Side-chain substitutions in a minibinder against deoxyribosyltransferase

The target is deoxyribosyltransferase, with this sequence: MINKMTNRINVYLSGAIKNTDYKFQDWREYCSDSILAGFYPHLNIIDPNKFFNYTDKQPKTDKQCMDLFMYLLKKSDVLLVNLDQSNSSVGTGMEVEYAICNNIPIIAFGNKPETWYKWVEISAAVILEDAEEALEYIDNSYGVI

The binder starts as: PREEIREVKREIIDVIALIKYIEEHGHPPDDEVVKQMKYGQYSLDELLVALVELREELAALQA

All the structures and binding outcomes here come from computation, and none has been measured.

The first mutant combines Arg2Lys, Arg6Tyr and Met37Trp. In the starting binder, our initial reference, Arg2 forms a salt bridge with target Glu136, Arg6 bridges to target Asp130, Glu132 and Glu133, and Met37, in a loop, rests on target Phe24. The mutant is predicted to underperform the reference. Lys2 finds no lasting partner, Tyr6 hydrogen-bonds to target Glu136, and Trp37 shifts to target Lys23. Losing charge pairs at this acidic patch is a plausible cost.

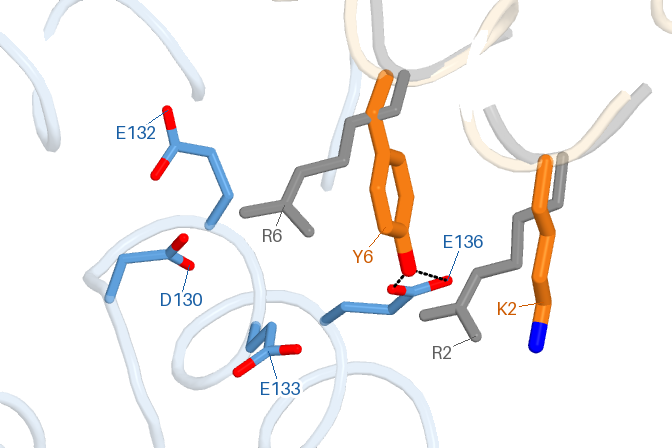
Arg6Tyr and Arg2Lys near target Asp130, Glu132, Glu133 and Glu136, with old side chains gray, new ones orange and target residues blue. In every panel, a dashed line is a polar contact in that particular model; a bond that most other predictions lack is treated as absent in the text.

Arg10Phe replaces a residue in the binder's first helix that pairs with target Glu132. Placed in the reference, it shifts predicted binding unfavorably. Phe10 lies against target Tyr30, an aromatic contact that apparently does not repay the lost salt bridge.

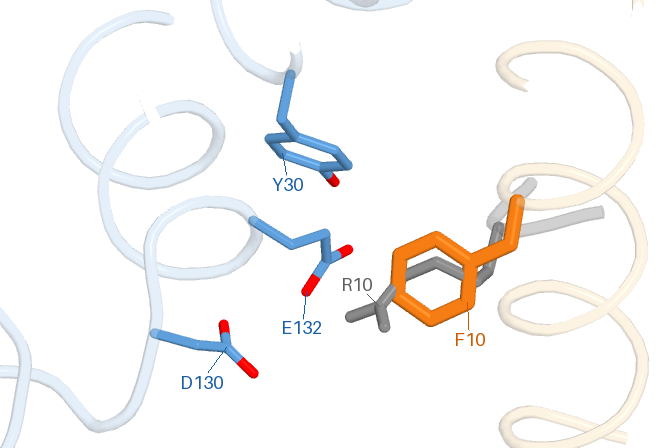
Arg10Phe with target Tyr30, Asp130 and Glu132.

Lys9Leu changes a first-helix residue that leans on target Phe39. Relative to the reference, it makes a far poorer predicted binder, with no reliable bound arrangement. Leucine could also pack against a ring, so lysine's reach or charge probably matters.

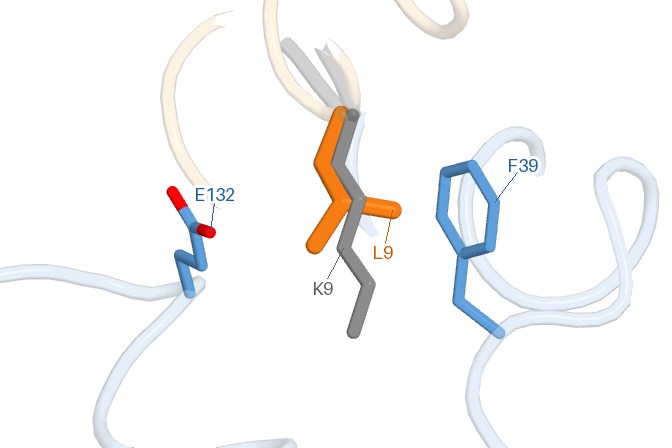
Lys9Leu overlaid on the earlier pose, with target Phe39 and Glu132.

Arg6Lys, Arg10Gln and Val33Pro come together. Both arginines pair with the target's acidic patch, while Val33, in the second helix, has no lasting target contact. Predicted affinity increases, and this mutant becomes the reference. Lys6 bridges to target Asp130 and Glu133, Gln10 meets target Tyr30, and Pro33 stays off the interface. The binder's Lys9 gains a salt bridge to target Glu132 and a hydrogen bond to target Tyr40. That rearrangement may explain the gain, but no single substitution can be credited.

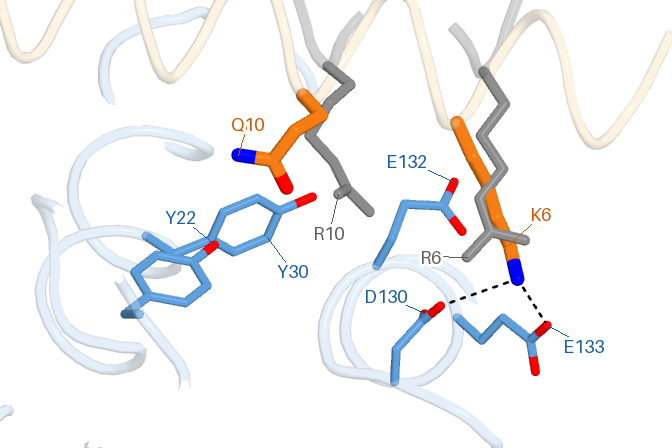
Arg6Lys and Arg10Gln with target Tyr30, Asp130, Glu132 and Glu133.

Lys9Ala, Ile12Val and Leu58Asn alter binder residues that all touch target Phe39, Leu58 doing so from the third helix. The model suggests much looser binding and cannot place the binder with confidence. Each substitution removes carbon from around the ring, and alanine also forfeits lysine's polar links, so several causes are possible.

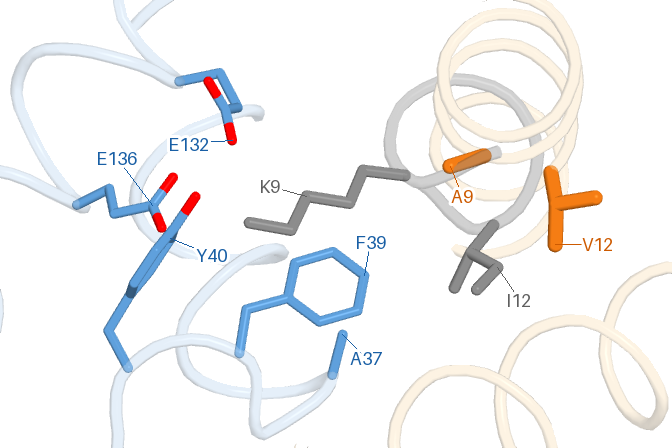
Lys9Ala and Ile12Val overlaid on the earlier pose, with target Phe39, Tyr40 and Glu132.

Next are Arg2Phe, Ile13Gln and Leu58Lys. Arg2 pairs with target Glu132 and Glu136, Ile13 sits among target Tyr30, Asp33, Ser34 and Phe39, and Leu58 adjoins that same Phe39. The mutant is predicted to fall far short of the reference, and no dependable complex emerges. Removing a charge from the acidic patch while putting polar groups beside Phe39 may be too much at once.

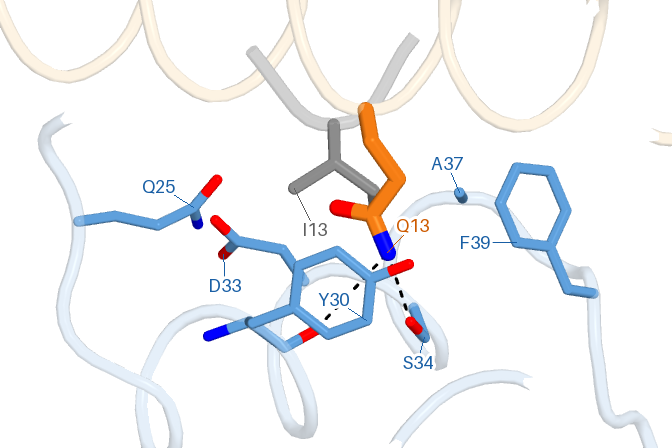
Ile13Gln with target Tyr30, Asp33, Ser34 and Phe39.

Gln10Asp, Ile13Val and Ala17Asn run along the first helix, where the old residues touch the target at Tyr30, the surface from Tyr30 to Phe39, and Phe24, respectively. Together they move predicted binding in an unfavorable direction. Asp10 hydrogen-bonds to target Tyr30, Val13 no longer reaches target Ser34 or Phe39, and Asn17 stays on target Phe24, which loses the binder's Pro29. An added acid near an acidic surface, or crowding at Phe24, could be responsible.

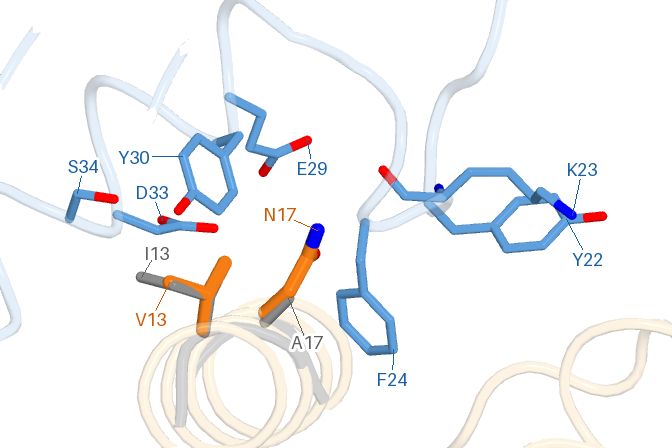
Ile13Val and Ala17Asn with target Phe24, Tyr30, Asp33 and Ser34.

Arg2Lys, Lys6Ile and Lys9Glu change the binder's basic residues facing target Asp130, Glu132, Glu133 and Glu136. The result is a much poorer predicted binder than the reference, without a trustworthy pose. Isoleucine cannot form salt bridges, and Glu9 would probably repel target Glu132.

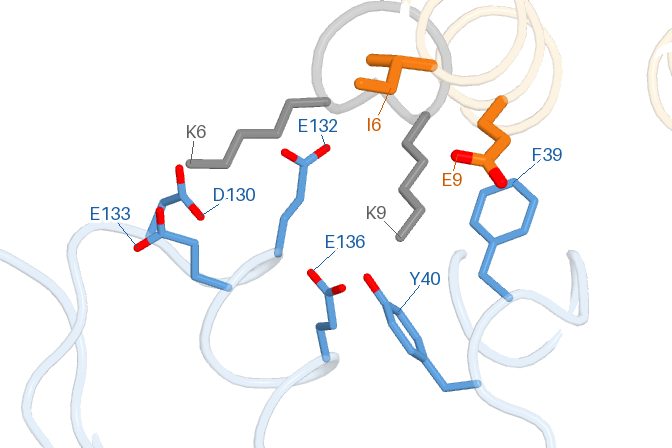
Lys9Glu and Lys6Ile with target Phe39, Asp130, Glu132 and Glu133.

Ile12Met, Ala17Asn and Arg55Trp replace residues that touch target Phe39, touch target Phe24 and hydrogen-bond to the backbone of target Ala37, respectively. Computed affinity drops sharply, and the binder's placement becomes uncertain. Tryptophan is unlikely to reproduce arginine's long, flexible reach to the backbone, though its effect is not isolated.

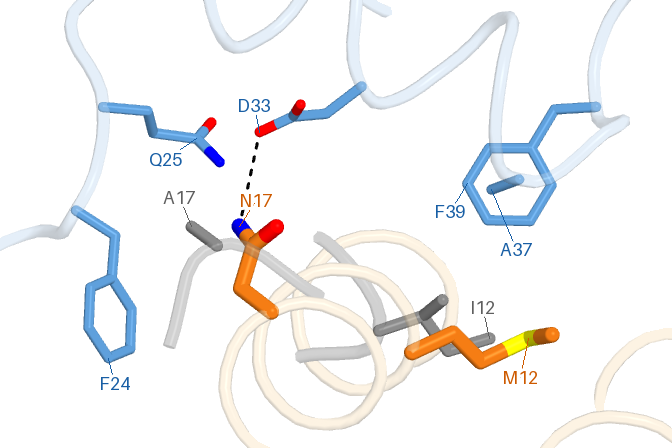
Ala17Asn and Ile12Met with target Phe24, Ala37 and Phe39.

Asp14Ile changes a first-helix residue that only grazes target Gln25. The modeled complex suggests that it loosens binding greatly. Ile14 brushes target Phe24, while the binder's Lys9 loses its hydrogen bond to target Tyr40 and some contact with target Glu132. The local contacts do not explain so large an effect.

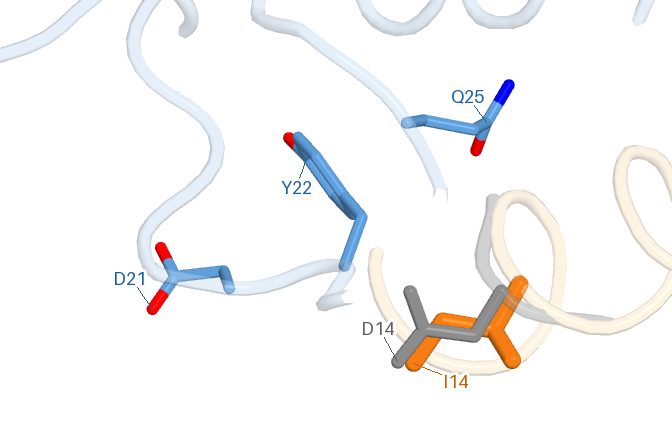
Asp14Ile with target Asp21, Tyr22 and Gln25.

Lys6Gln removes the charge that pairs with target Asp130 and Glu133. This binder is predicted to do worse than the reference. Gln6 hardly reaches target Glu132, and the binder's Lys9 loses its links to target Glu132 and Tyr40. A positive charge here seems to help seat the neighboring turn of helix too.

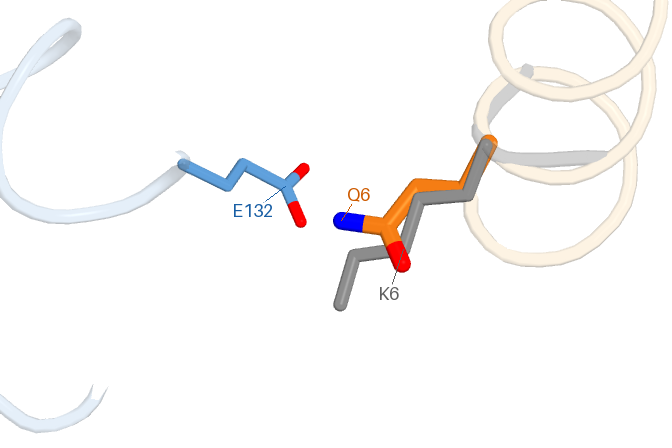
Lys6Gln beside target Glu132, with the old binder overlaid on the new pose.

Leu18Ile swaps a first-helix residue lying against target Phe24 for its isomer. It shifts predicted binding favorably and is carried forward in the reference. Ile18 touches the same ring. Branching closer to the backbone may give a snugger fit, but the contacts show no clear reason.

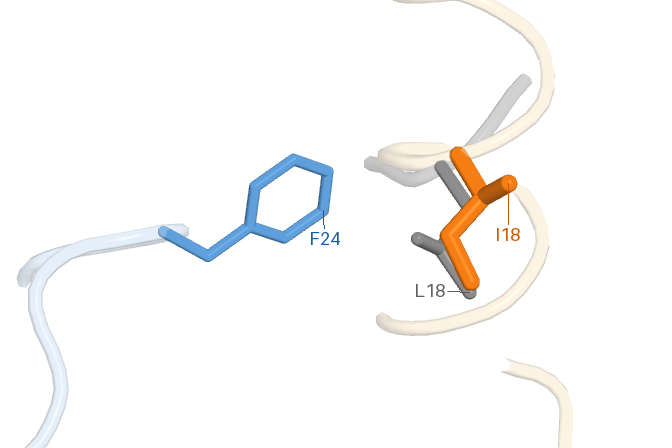
Leu18Ile beside target Phe24.

Ile13Ala trims the side chain lying among target Tyr30, Asp33, Ser34 and Phe39. It gives a predicted binder about equivalent to the reference, which keeps Ile13. Ala13 still touches target Tyr30 and gains a backbone hydrogen bond with target Gln25, perhaps offsetting the lost packing. A residue with many neighbors is not necessarily indispensable.

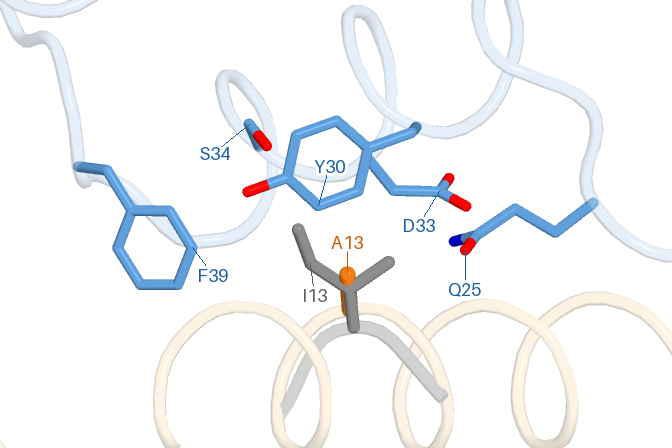
Ile13Ala with target Gln25, Tyr30, Asp33, Ser34 and Phe39.

Ile5Tyr, Met37Leu and Leu58Met follow. Ile5 has no lasting target contact, Met37 touches target Phe24, and Leu58 touches target Phe39. Predicted affinity falls far below that of the reference. Tyr5 skims Phe39 and Met58 stays on it, but Leu37 leaves Phe24. The binder's Lys6 also loses salt bridges to target Glu129 and Asp130, so both ends of the interface appear disturbed.

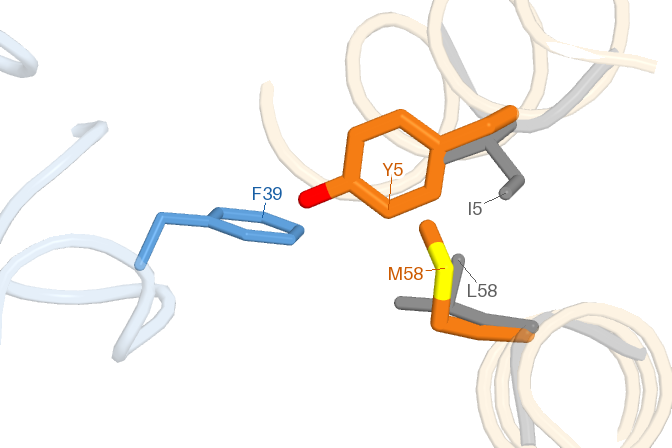
Leu58Met and Ile5Tyr near target Phe39, with the old binder overlaid on the new pose.

Ile13Gln, Ile16Leu and Lys20Gln alter the middle of the interface. Ile13 contacts target Tyr30 and its neighbors, Ile16 rests on target Ala37, and Lys20 pairs with target Glu29 and Asp33. The model suggests looser binding than the reference. Gln13 hydrogen-bonds to target Gln25, Ser34 and the Tyr30 backbone, and Leu16 keeps Ala37. However, Gln20 has no lasting partner, and the binder's Ile18, Tyr21 and Pro29 all leave target Phe24. These losses seem to outweigh the new hydrogen bonds.

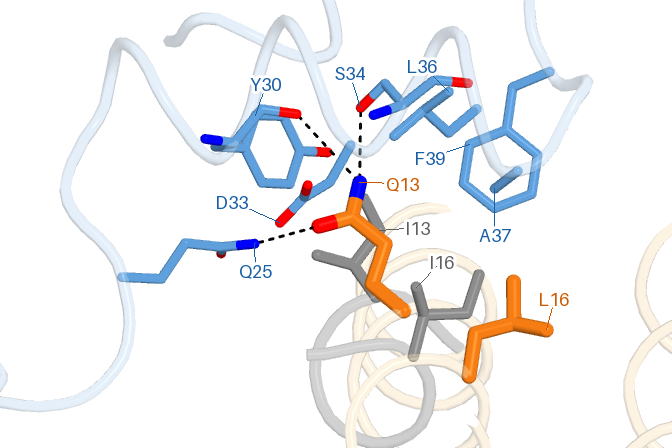
Ile13Gln and Ile16Leu with target Gln25, Tyr30, Ser34 and Ala37.

Tyr21Lys replaces a first-helix ring that sits against target Phe24. The mutant is predicted to underperform the reference by a wide margin. Lys21 still touches Phe24 and adds a salt bridge to target Glu29, but the binder's distant Lys6 loses its bridges to target Glu129 and Asp130. The tyrosine may help hold the whole helix in position.

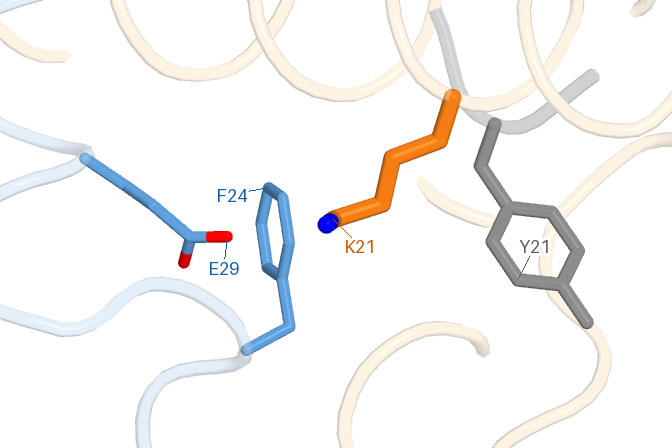
Tyr21Lys with target Phe24 and Glu29.

Lys9Glu, Ile13Ser and Leu58Tyr change residues that share target Phe39, with Lys9 also bonding to target Tyr40 and Glu132. They shift predicted binding very unfavorably, leaving no convincing docked structure. Charge reversal beside Glu132 is a likely contributor, and every mutant lacking Lys9 has had this same result.

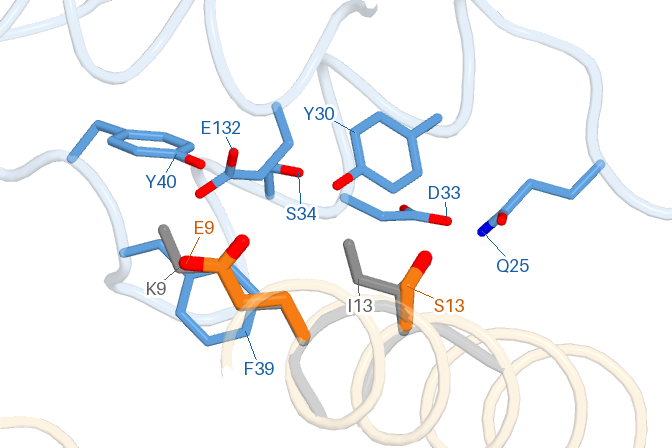
Ile13Ser and Lys9Glu overlaid on the earlier pose, with target Tyr30, Phe39, Tyr40 and Glu132.

Ile16Asp, Pro29Tyr and Val34Trp replace a contact with target Ala37 and, from the binder's loop and second helix, contacts with target Phe24. The predicted binder is far poorer than the reference. Asp16 scarcely meets Ala37, Tyr29 has no lasting contact, and Trp34 remains on Phe24. The binder's Tyr21 leaves that ring, and its Lys20 loses target Asp33. Bulk around Phe24 and an acid on a nonpolar spot are both plausible causes.

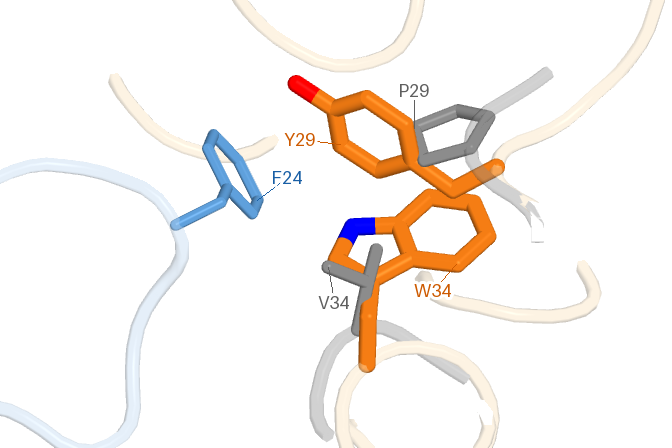
Val34Trp and Pro29Tyr near target Phe24.

Ile16Leu, on its own, changes the branching of the residue on target Ala37. Computed affinity decreases relative to the reference. Leu16 keeps that contact, but the binder's Ile18 and Pro29 leave target Phe24, and its Lys20 loses target Asp33. Similar losses at Phe24 accompanied Leu16 earlier, suggesting that isoleucine's shape helps set how the helix lies.

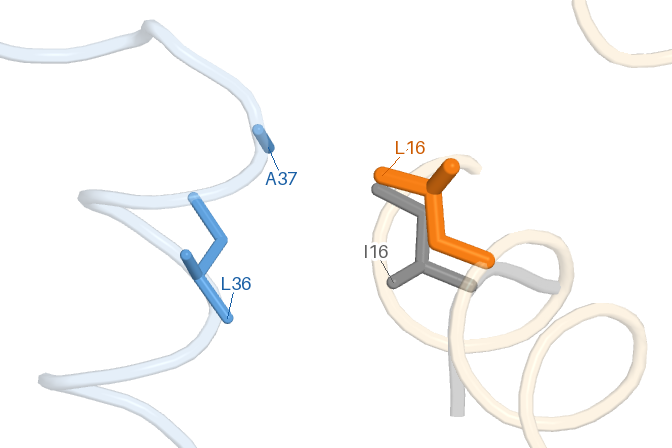
Ile16Leu with target Leu36 and Ala37.

The best predicted design carries Arg6Lys, Arg10Gln, Leu18Ile and Val33Pro, and it improves on the start with a confidently modeled interface: PREEIKEVKQEIIDVIAIIKYIEEHGHPPDDEPVKQMKYGQYSLDELLVALVELREELAALQA

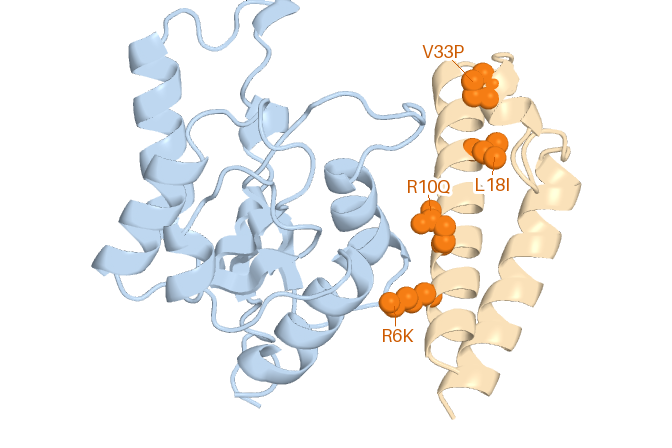
The final complex, with the target pale blue, the binder pale orange and side chains that differ from the start as orange spheres.

The predictions favor a binder whose first helix presents positive charge to the target's acids. Lys6 serves target Glu129, Asp130 and Glu133, Lys9 links target Glu132, Tyr40 and Phe39, and Lys20 pairs with target Glu29 and Asp33. Single substitutions support both Lys6 and Lys9, while the evidence for Lys20 is less direct.

They also favor close, largely nonpolar packing around the target's exposed phenylalanines. Target Phe24 is enclosed by the binder's Ala17, Ile18, Tyr21, Pro29, Val34 and Met37, and target Phe39 by its Lys9, Ile12, Ile13 and Leu58. Between them, the binder's Ile16 and Arg55 hold target Ala37. Isoleucine is preferred to leucine at binder positions 16 and 18, whereas position 13 accepts alanine as well as isoleucine.

The predictions argue against neutralizing or reversing the binder's lysines, putting phenylalanine at position 10, trading Tyr21 for lysine, or making Asp14 an isoleucine. A new hydrogen bond or salt bridge is no sure gain when contacts elsewhere along the helix give way.